A tyrosine stands out on one of two strands joined by a short loop in the target, a BlaI/MecI/CopY family transcriptional regulator from Clostridia (possibly just one domain of it). The binder is an antibody Fv with a heavy chain (HC) and a light chain (LC), each numbered sequentially. Every structure and binding effect described here is computed, not measured.

Target: MKKFKKQKLTKKQLEIMKILWNSPTPMIASDIEKSNPSLNINTIQACLRALMKAEYIKVADIVYSGTVLTRSYTPCVSKEEYFNESFRDIVGSSPFALFASLIDAETDAEELEQLEQLIAKKKEELKKEQ

Starting design: VH: EVQLVQSGAEVKKPGSSVKVSCKASGYTFTYPYLHWVRQAPGQSLEWIGYINLKNGGTDYNQKFKNRATLTVDNPTNTAYMELSSLRSEDTAFYYCVNGTLREAYWGQGTLVTVSS VL: DIQLTQSPSTLSASVGDRVTITCRASESVIKDGDNLLTWFQQKPGKAPKLLMYAGDELKSGVPSRFSGSGSGTEFTLTISSLQPDDFATYYCQQGAGDQLSFGQGTKVEVK

Predicted complex (target, then binder):
Amino acid sequence: MKKFKKQKLTKKQLEIMKILWNSPTPMIASDIEKSNPSLNINTIQACLRALMKAEYIKVADIVYSGTVLTRSYTPCVSKEEYFNESFRDIVGSSPFALFASLIDAETDAEELEQLEQLIAKKKEELKKEQ
Amino acid sequence: EVQLVQSGAEVKKPGSSVKVSCKASGYTFTYPYLHWVRQAPGQSLEWIGYINLKNGGTDYNQKFKNRATLTVDNPTNTAYMELSSLRSEDTAFYYCVNGTLREAYWGQGTLVTVSS
Amino acid sequence: DIQLTQSPSTLSASVGDRVTITCRASESVIKDGDNLLTWFQQKPGKAPKLLMYAGDELKSGVPSRFSGSGSGTEFTLTISSLQPDDFATYYCQQGAGDQLSFGQGTKVEVK
């Protein structure tokens, strides 16, 4: 299956995606503004239009904000999907160098133990499938 | 299934107050804005105001601003509309409404009759 | 404040007739490309029932004889072949303004 590249996000677009990824429910533009008051509403609306066009988000529903019906938004692209696409775009087909760097930077031995167990579990699953 | 269940019909004298309740049945309110609308017999629908069920924020039609009070009791998932200084012109069915563009959940209506 | 004007106010019709109801808004009800206009059906003693949304989208479970058209400021509700269950009052409602507002209603009654 051929994977297509998603359009790269600007810094502000990524900030809005992070807010949406961390929300358990769809958000309207004013909810996003309340989550990060340093983003003004006009910037948020422009980013939402761009994110819609790039298919990173979709309209989940059209809901009341006071008396005005407005779009609520939810991600179409998960945080993990975005990371995987951006990571592969930067480092090519092999992510090993970045993983090695992240592991080398990790100072919590318990986190390293958990990572080791995840790797072992995945290797075992792949043996059963082959 | 979502249902909005309102309190029963009321007969009131001019100058008194009425308090109509609206309880969500089947789940907590999915969308935070609950609107109140009334309809005099044989007339069109008239918006009274809304309450935000999460933060208690309200806004009112200017016509009702000095007489209507919208409140919510979060533990019981029950909203209230109080209308004071009643007149015969306030005789109407009063509805609570919650929903979206594509969905509308109406209470069954509460008839308030104001007569001497 | 967006005012909605329906026509006609009252319509006498027979079963099988084609019925057309219009709703005119004092200003556009489009926001973000969405027509924020809803049609309700109301029978005596009952709460209004959502019939159509976005001007032309049929609510699930509503018979296909109902259809809607229009955009911005002018909207039409059509019943292609009137049935006994369709004698009711019809309202348009907008959610684009600083207040919720409704048309004055169109009563469809038996001829």
């Amino acid at each position: 299956m051929k994977k297509f590249k998603k359009q790269k996000l600007t810094k502000k677009q990524l900030e809005i995606m992070k807010i949406l990824w961390n929300s358990p429910t769809p958000m309207i533009a004013s909810d996003i503004e309340k989550s990060n008051p340093s983003l003004n509403i006009n910037t948020i609306q422009a980013c939402l239009r761009a994110l819609m066009k790039a298919e990173y988000i979709k309209v989940a529903d059209i809901v009341y904000s006071g008396t005005v019906l407005t779009r609520s938004y939810t991600p179409c692209v998960s945080k993990e999907e975005y990371f995987n696409e951006s990571f592969r775009d930067i480092v090519g087909s092999s992510p090993f160098a970045l993983f090695a760097s992240l592991i080398d930077a990790e100072t919590d031995a318990e986190e390293l133990e958990q990572l080791e167990q995840l790797i072992a579990k995945k290797k075992e699953e792949l043996k059963k499938e082959q | 299934e979502v249902q909005l269940v309102q309190s029963g019909a009321e007969v009131k004298k001019p100058g008194s107050s009425v308090k109509v309740s609206c309880k969500a049945s089947g789940y907590t309110f999915t969308y935070p804005y609950l609107h109140w609308v009334r309809q005099a017999p044989g007339q069109s629908l008239e918006w009274i105001g809304y309450i935000n069920l999460k933060n208690g924020g309200t806004d009112y039609n200017q016509k009702f601003k000095n007489r209507a009070t919208l409140t919510v009791d979060n533990p019981t998932n029950t909203a209230y509309m109080e209308l004071s200084s009643l007149r015969s012109e306030d005789t109407a069915f009063y509805y609570c409404v919650n929903g979206t563009l594509r969905e509308a959940y109406w209470g069954q209506g509460t008839l308030v009759t104001v007569s001497s | 404040d967006i005012q909605l004007t329906q026509s006609p106010s009252t319509l006498s019709a027979s079963v099988g007739d084609r019925v057309t109801i219009t709703c005119r808004a004092s200003e556009s009800v489009i926001k973000d490309g969405d027509n924020l206009l809803t049609w309700f059906q109301q029978k005596p003693g009952k709460a209004p029932k959502l019939l159509m949304y976005a001007g032309d989208e049929l609510k699930s479970g509503v018979p296909s004889r109902f259809s809607g058209s229009g955009s911005g400021t002018e909207f039409t509700l059509t019943i292609s072949s009137l049935q006994p269950d369709d004698f009711a009052t019809y309202y348009c409602q907008q959610g684009a303004g600083d207040q919720l507002s409704f048309g004055q209603g169109t009563k469809v009654e038996v001829k």

That tyrosine is the target's Tyr64, followed by Ser65 and the loop residues Gly66 and Thr67. Residues marked HC or LC belong to the binder, and all others to the target. The starting design is the first running best.

Does binding survive HC tyrosine 33 to valine and LC glycine 97 to leucine intact?

Prediction: No, it weakens greatly, and no reliable pose emerges. In CDR-H1, HC Tyr33 lies against Tyr64, Ser65 and Gly66, a span valine probably cannot cover. In CDR-L3, the LC Gly97 backbone hydrogen-bonds to Thr67, where leucine may crowd the loop. Either edit could be responsible.

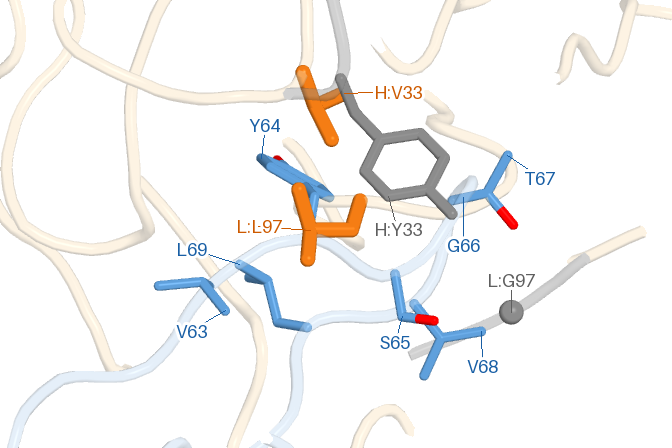
HC tyrosine 33 to valine and LC glycine 97 to leucine, overlaid on the earlier pose near Tyr64 to Thr67, with old side chains gray, new ones orange and target residues blue. Here and below, any dashes link polar atoms that lie close in one sampled model; the discussion ignores those that don't recur across predictions.

How would you rate HC threonine 100 to serine with LC glutamate 57 to lysine?

Prediction: Beneficial, most likely, and the pair joins the running best. In CDR-H3, HC Thr100 touches Asp61 and Val63, while the smaller serine touches only Val63. LC position 57, in CDR-L2, has no lasting target contact with either charge. These contacts do not explain the gain.

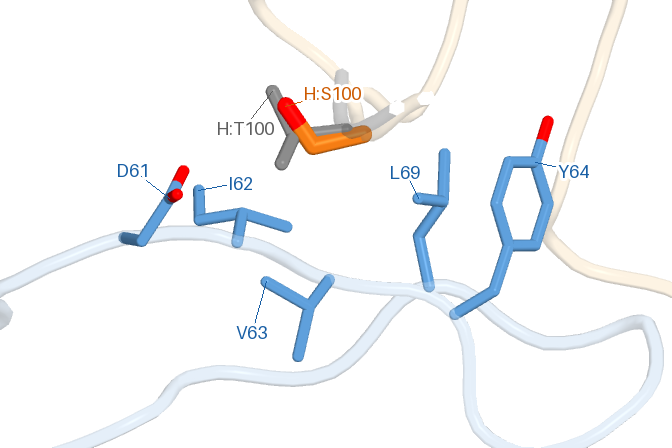
HC threonine 100 to serine, near Asp61 and Val63.

If HC tyrosine 50 to glutamine and LC aspartate 98 to proline were made, would binding suffer?

Prediction: Yes, severely, leaving no dependable pose. The CDR-H2 ring of HC Tyr50 rests on Gly66 and Thr67, and glutamine lacks its flat surface. LC Asp98 bonds to Thr67 through its backbone, which proline would constrain and strip of its amide hydrogen. Both plausibly disturb the hold on the target's loop.

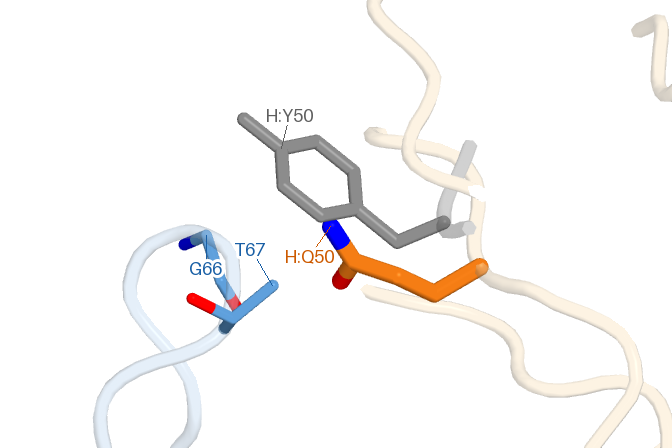
HC tyrosine 50 to glutamine, beside Gly66 and Thr67.

How would binding shift if the binder took on HC arginine 102 to histidine and LC glycine 97 to serine?

Prediction: It would probably not shift, so the running best stays. HC Arg102 only grazes Ala60 and Asp61; histidine hydrogen-bonds to Asp61, without a net gain for the pair. LC Ser97 keeps the backbone bond to Thr67, suggesting that a small side chain fits here.

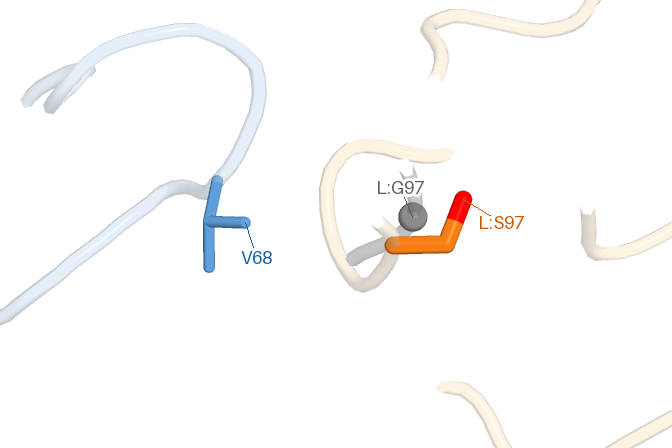
LC glycine 97 to serine, near Val68.

If HC glycine 99 to histidine and LC aspartate 34 to glutamate were the only differences from the running best, would binding remain the same?

Prediction: No, it would fall sharply, with no convincing pose. HC Gly99 just brushes Tyr64, and a rigid ring may fit poorly there. In CDR-L1, LC Asp34 touches Ile62 and forms a salt bridge with Arg71. Glutamate keeps the charge, but its extra length could misplace it.

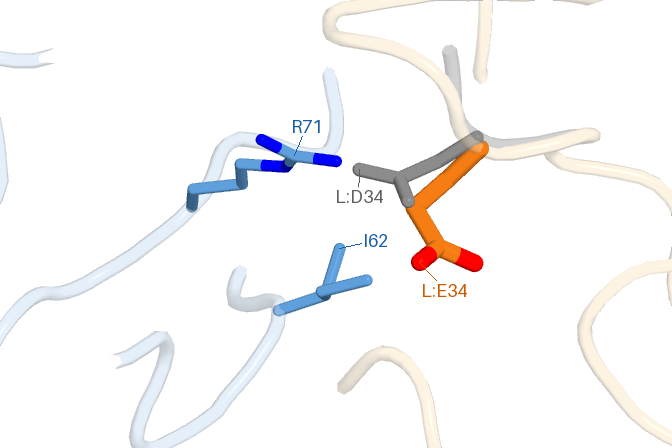
LC aspartate 34 to glutamate, overlaid on the earlier pose beside Ile62 and Arg71.

If we swap in HC glycine 99 to methionine and HC glutamate 103 to asparagine, does the binder hold on any differently?

Prediction: Not really, and neither edit is kept. Methionine settles against Tyr64, which glycine scarcely reaches, so a flexible, nonpolar side chain apparently has room. HC position 103 makes no stable contact before or after.

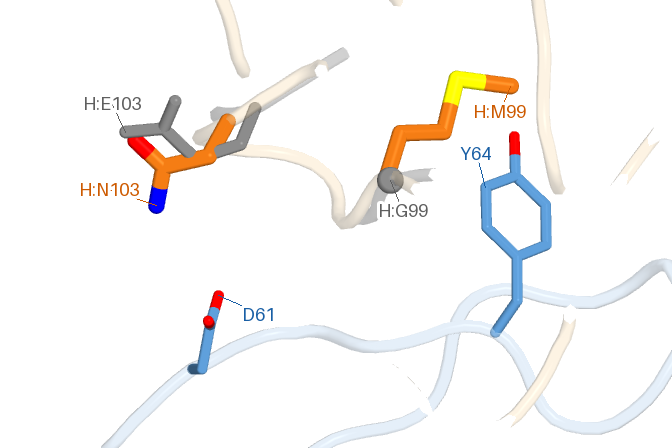
HC glycine 99 to methionine and HC glutamate 103 to asparagine, with Asp61 and Tyr64.

Does binding come through LC lysine 31 to glutamine and LC glycine 95 to leucine intact?

Prediction: No, it weakens drastically, and the pose becomes uncertain. LC Lys31 leans on Val68, while LC Gly95 pairs backbone to backbone with Leu69. Such a close approach may leave no space for leucine, though the lysine edit could also contribute.

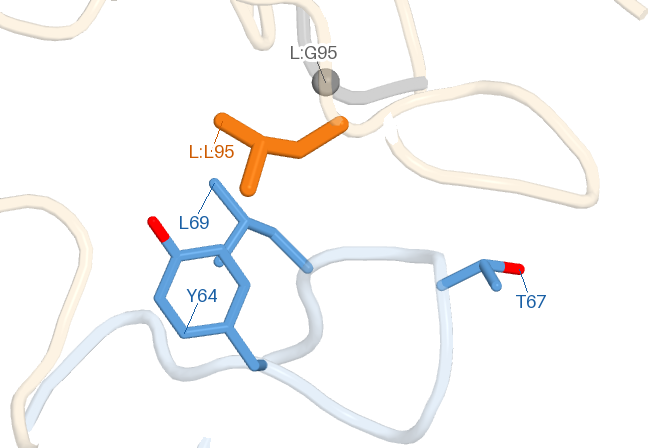
LC glycine 95 to leucine, near Tyr64, Thr67 and Leu69.

How would you rate HC tyrosine 33 to phenylalanine with LC aspartate 34 to asparagine?

Prediction: Very harmful, most likely, with no trustworthy pose. Phenylalanine retains the ring that covers Tyr64 to Gly66 but loses the hydroxyl. Asparagine retains aspartate's size but loses the charge that pairs with Arg71. The salt bridge is a natural suspect, yet the hydroxyl may matter too.

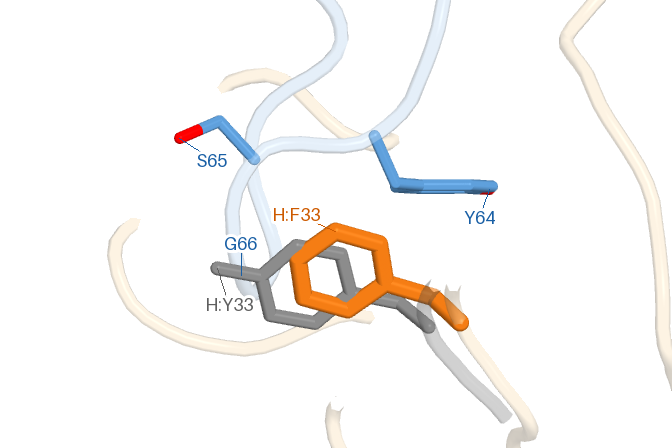
HC tyrosine 33 to phenylalanine, overlaid on the earlier pose beside Tyr64, Ser65 and Gly66.

Would binding suffer under HC tyrosine 33 to alanine and LC glycine 97 to leucine?

Prediction: Yes, badly, and no pose is credible. Alanine removes the ring lying along Tyr64 to Gly66, while leucine adds bulk where the LC backbone meets Thr67. The first trial contains the same leucine, so the effects remain entangled.

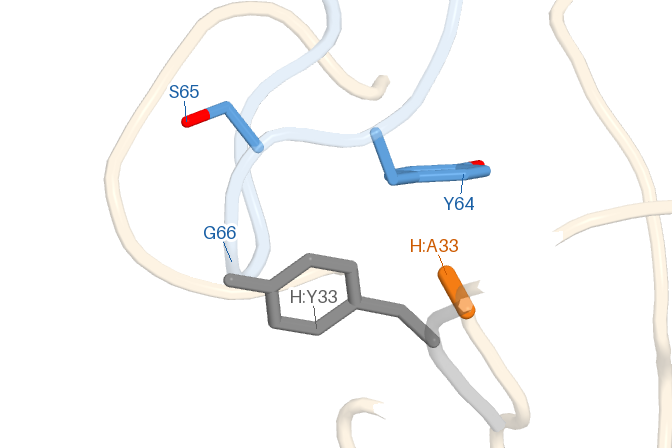
HC tyrosine 33 to alanine, beside Tyr64, Ser65 and Gly66.

How would binding shift with HC proline 32 to arginine and HC arginine 102 to lysine?

Prediction: It would probably strengthen, and both edits enter the running best. HC Pro32 has no regular contact, whereas arginine reaches Asp31 on a target helix and forms a salt bridge. HC Lys102 skims Asp61, much as arginine does. The new charge pair is a plausible explanation, but is never tested alone.

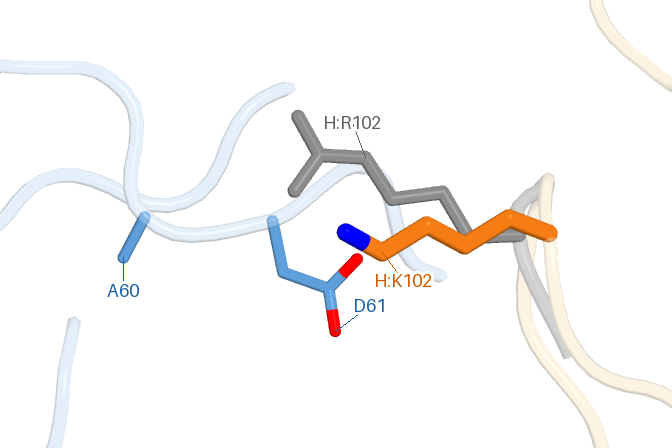
HC arginine 102 to lysine, near Ala60 and Asp61.

If only HC leucine 101 to isoleucine and LC leucine 36 to isoleucine set a variant apart, would binding remain the same?

Prediction: No, it would decrease, so both leucines stay. HC Ile101 preserves the backbone bond with Ile62 and the packing against Ile62 and Leu69. LC Ile36 still touches Leu69. The unchanged contacts leave the loss unexplained, although branching nearer the backbone may worsen the fit.

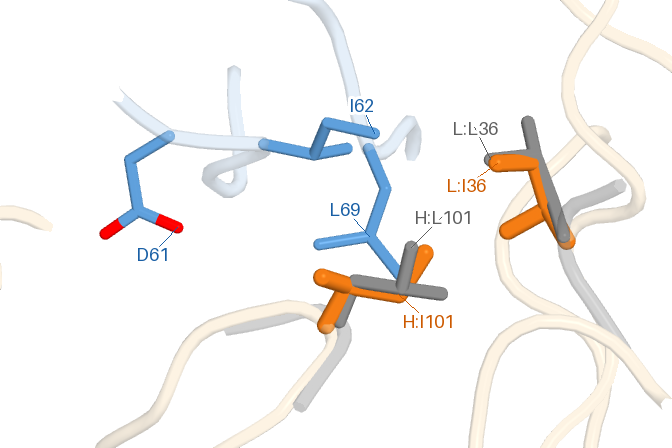
HC leucine 101 and LC leucine 36, each to isoleucine, with Asp61, Ile62 and Leu69.

If we swap in HC tyrosine 31 to glutamate and LC leucine 36 to asparagine, does the binder hold on any differently?

Prediction: Yes, it loses much of its hold. Glutamate gives up the tyrosine's contact with Val63. Asparagine still touches Leu69 and adds a hydrogen bond to its backbone. Elsewhere, HC Lys102 meets Asp61 and the LC Gly95 backbone bonds to Thr67, but HC His35 stops packing against Thr67, HC Ser100 leaves Val63, and LC Asp32 loses its bond to Arg71. New polar contacts seem a poor trade for hydrophobic packing here.

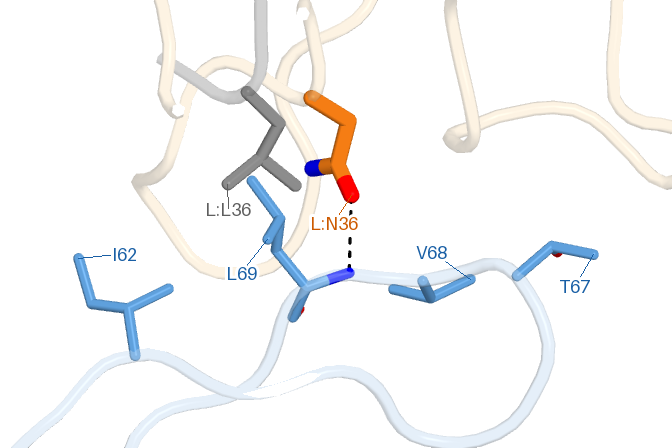
LC leucine 36 to asparagine, near Ile62 and Leu69.

Does binding survive HC glycine 99 to aspartate and HC leucine 101 to isoleucine intact?

Prediction: No, it drops steeply, with no reliable pose. HC Leu101 packs between Ile62 and Leu69, and isoleucine there allows a pose in an earlier trial. Suspicion therefore leans toward aspartate, which may bury a charge beside Tyr64, where glycine makes slight contact and methionine is tolerated.

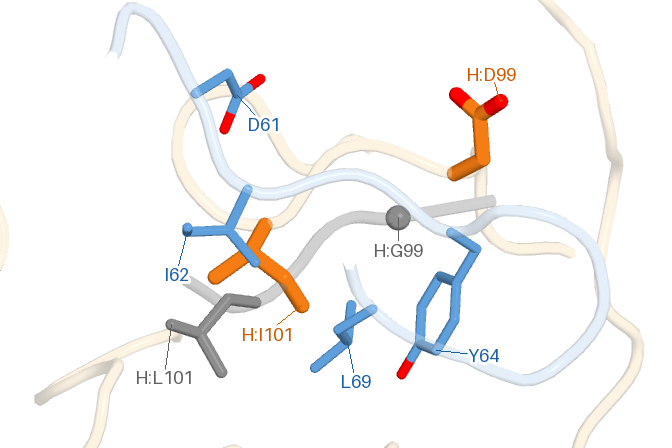
HC glycine 99 to aspartate and HC leucine 101 to isoleucine, near Ile62, Tyr64 and Leu69.

How would you rate LC aspartate 32 to threonine with LC glycine 95 to arginine?

Prediction: Severely harmful, most likely, and the pose is unresolved. LC Asp32 bonds to Arg71 through its backbone, which threonine might reshape while removing a nearby negative charge. Arginine, like leucine earlier, may obstruct the pairing of LC Gly95 with Leu69.

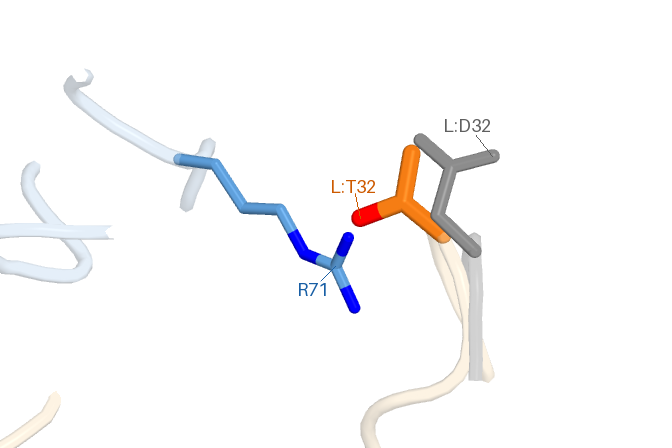
LC aspartate 32 to threonine, overlaid on the earlier pose beside Arg71.

If HC tyrosine 50 to isoleucine and HC serine 100 to aspartate were made, would binding suffer?

Prediction: Yes, heavily, with no dependable pose. Isoleucine is hydrophobic but lacks the ring that covers Gly66 and Thr67. Aspartate replaces serine's contact with Val63 by a charge that nearby Asp61 may repel. Either could account for the loss.

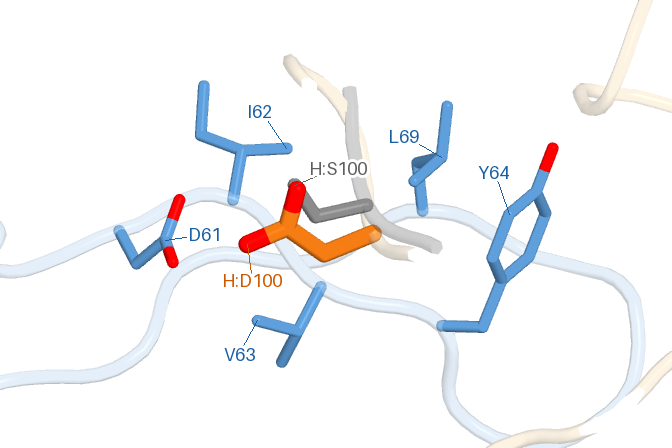
HC serine 100 to aspartate, overlaid on the earlier pose near Asp61 and Val63.

The overall best comes from the tenth trial and carries HC Arg32, HC Ser100, HC Lys102 and LC Lys57. It is predicted to bind far better than the start, with moderate confidence in the modelled interface.

Final design: VH: EVQLVQSGAEVKKPGSSVKVSCKASGYTFTYRYLHWVRQAPGQSLEWIGYINLKNGGTDYNQKFKNRATLTVDNPTNTAYMELSSLRSEDTAFYYCVNGSLKEAYWGQGTLVTVSS VL: DIQLTQSPSTLSASVGDRVTITCRASESVIKDGDNLLTWFQQKPGKAPKLLMYAGDKLKSGVPSRFSGSGSGTEFTLTISSLQPDDFATYYCQQGAGDQLSFGQGTKVEVK

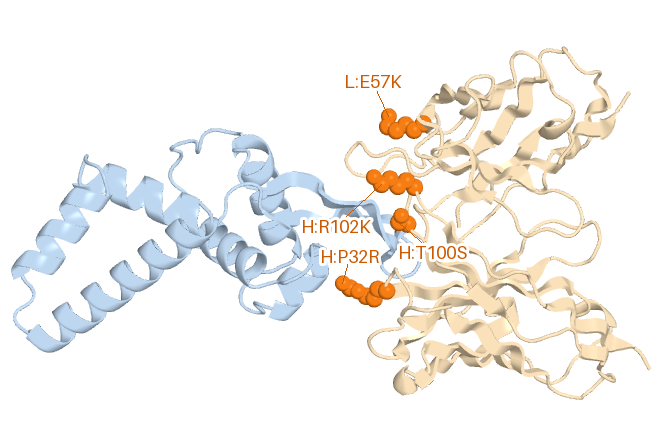
The final complex, with the target pale blue, the binder pale orange and side chains that differ from the start as orange spheres.

For this target, the predictions favor a close wrap around Tyr64 to Thr67, with tyrosines at HC 33 and 50, supported by the unedited HC His35, HC Trp47, LC Gln93 and LC Leu100. They favor leucines at HC 101 and LC 36 against the hydrophobic Ile62 and Leu69 patch, and HC Tyr31 with a small, neutral HC 100 against Val63. Backbone hydrogen bonds appear best served by glycine at LC 95, glycine or serine at LC 97, and the original aspartates at LC 32 and 98. Complementary charges flank the site: LC Asp34 for the target's Arg71, and HC Arg32 for its Asp31.

With the caution that every edit is tested in a pair, the predictions argue against bulk at LC 95 or 97, proline at LC 98, acidic side chains at HC 31, 99 or 100, and replacing the tyrosines, leucines or LC Asp34 named above, even with close chemical relatives.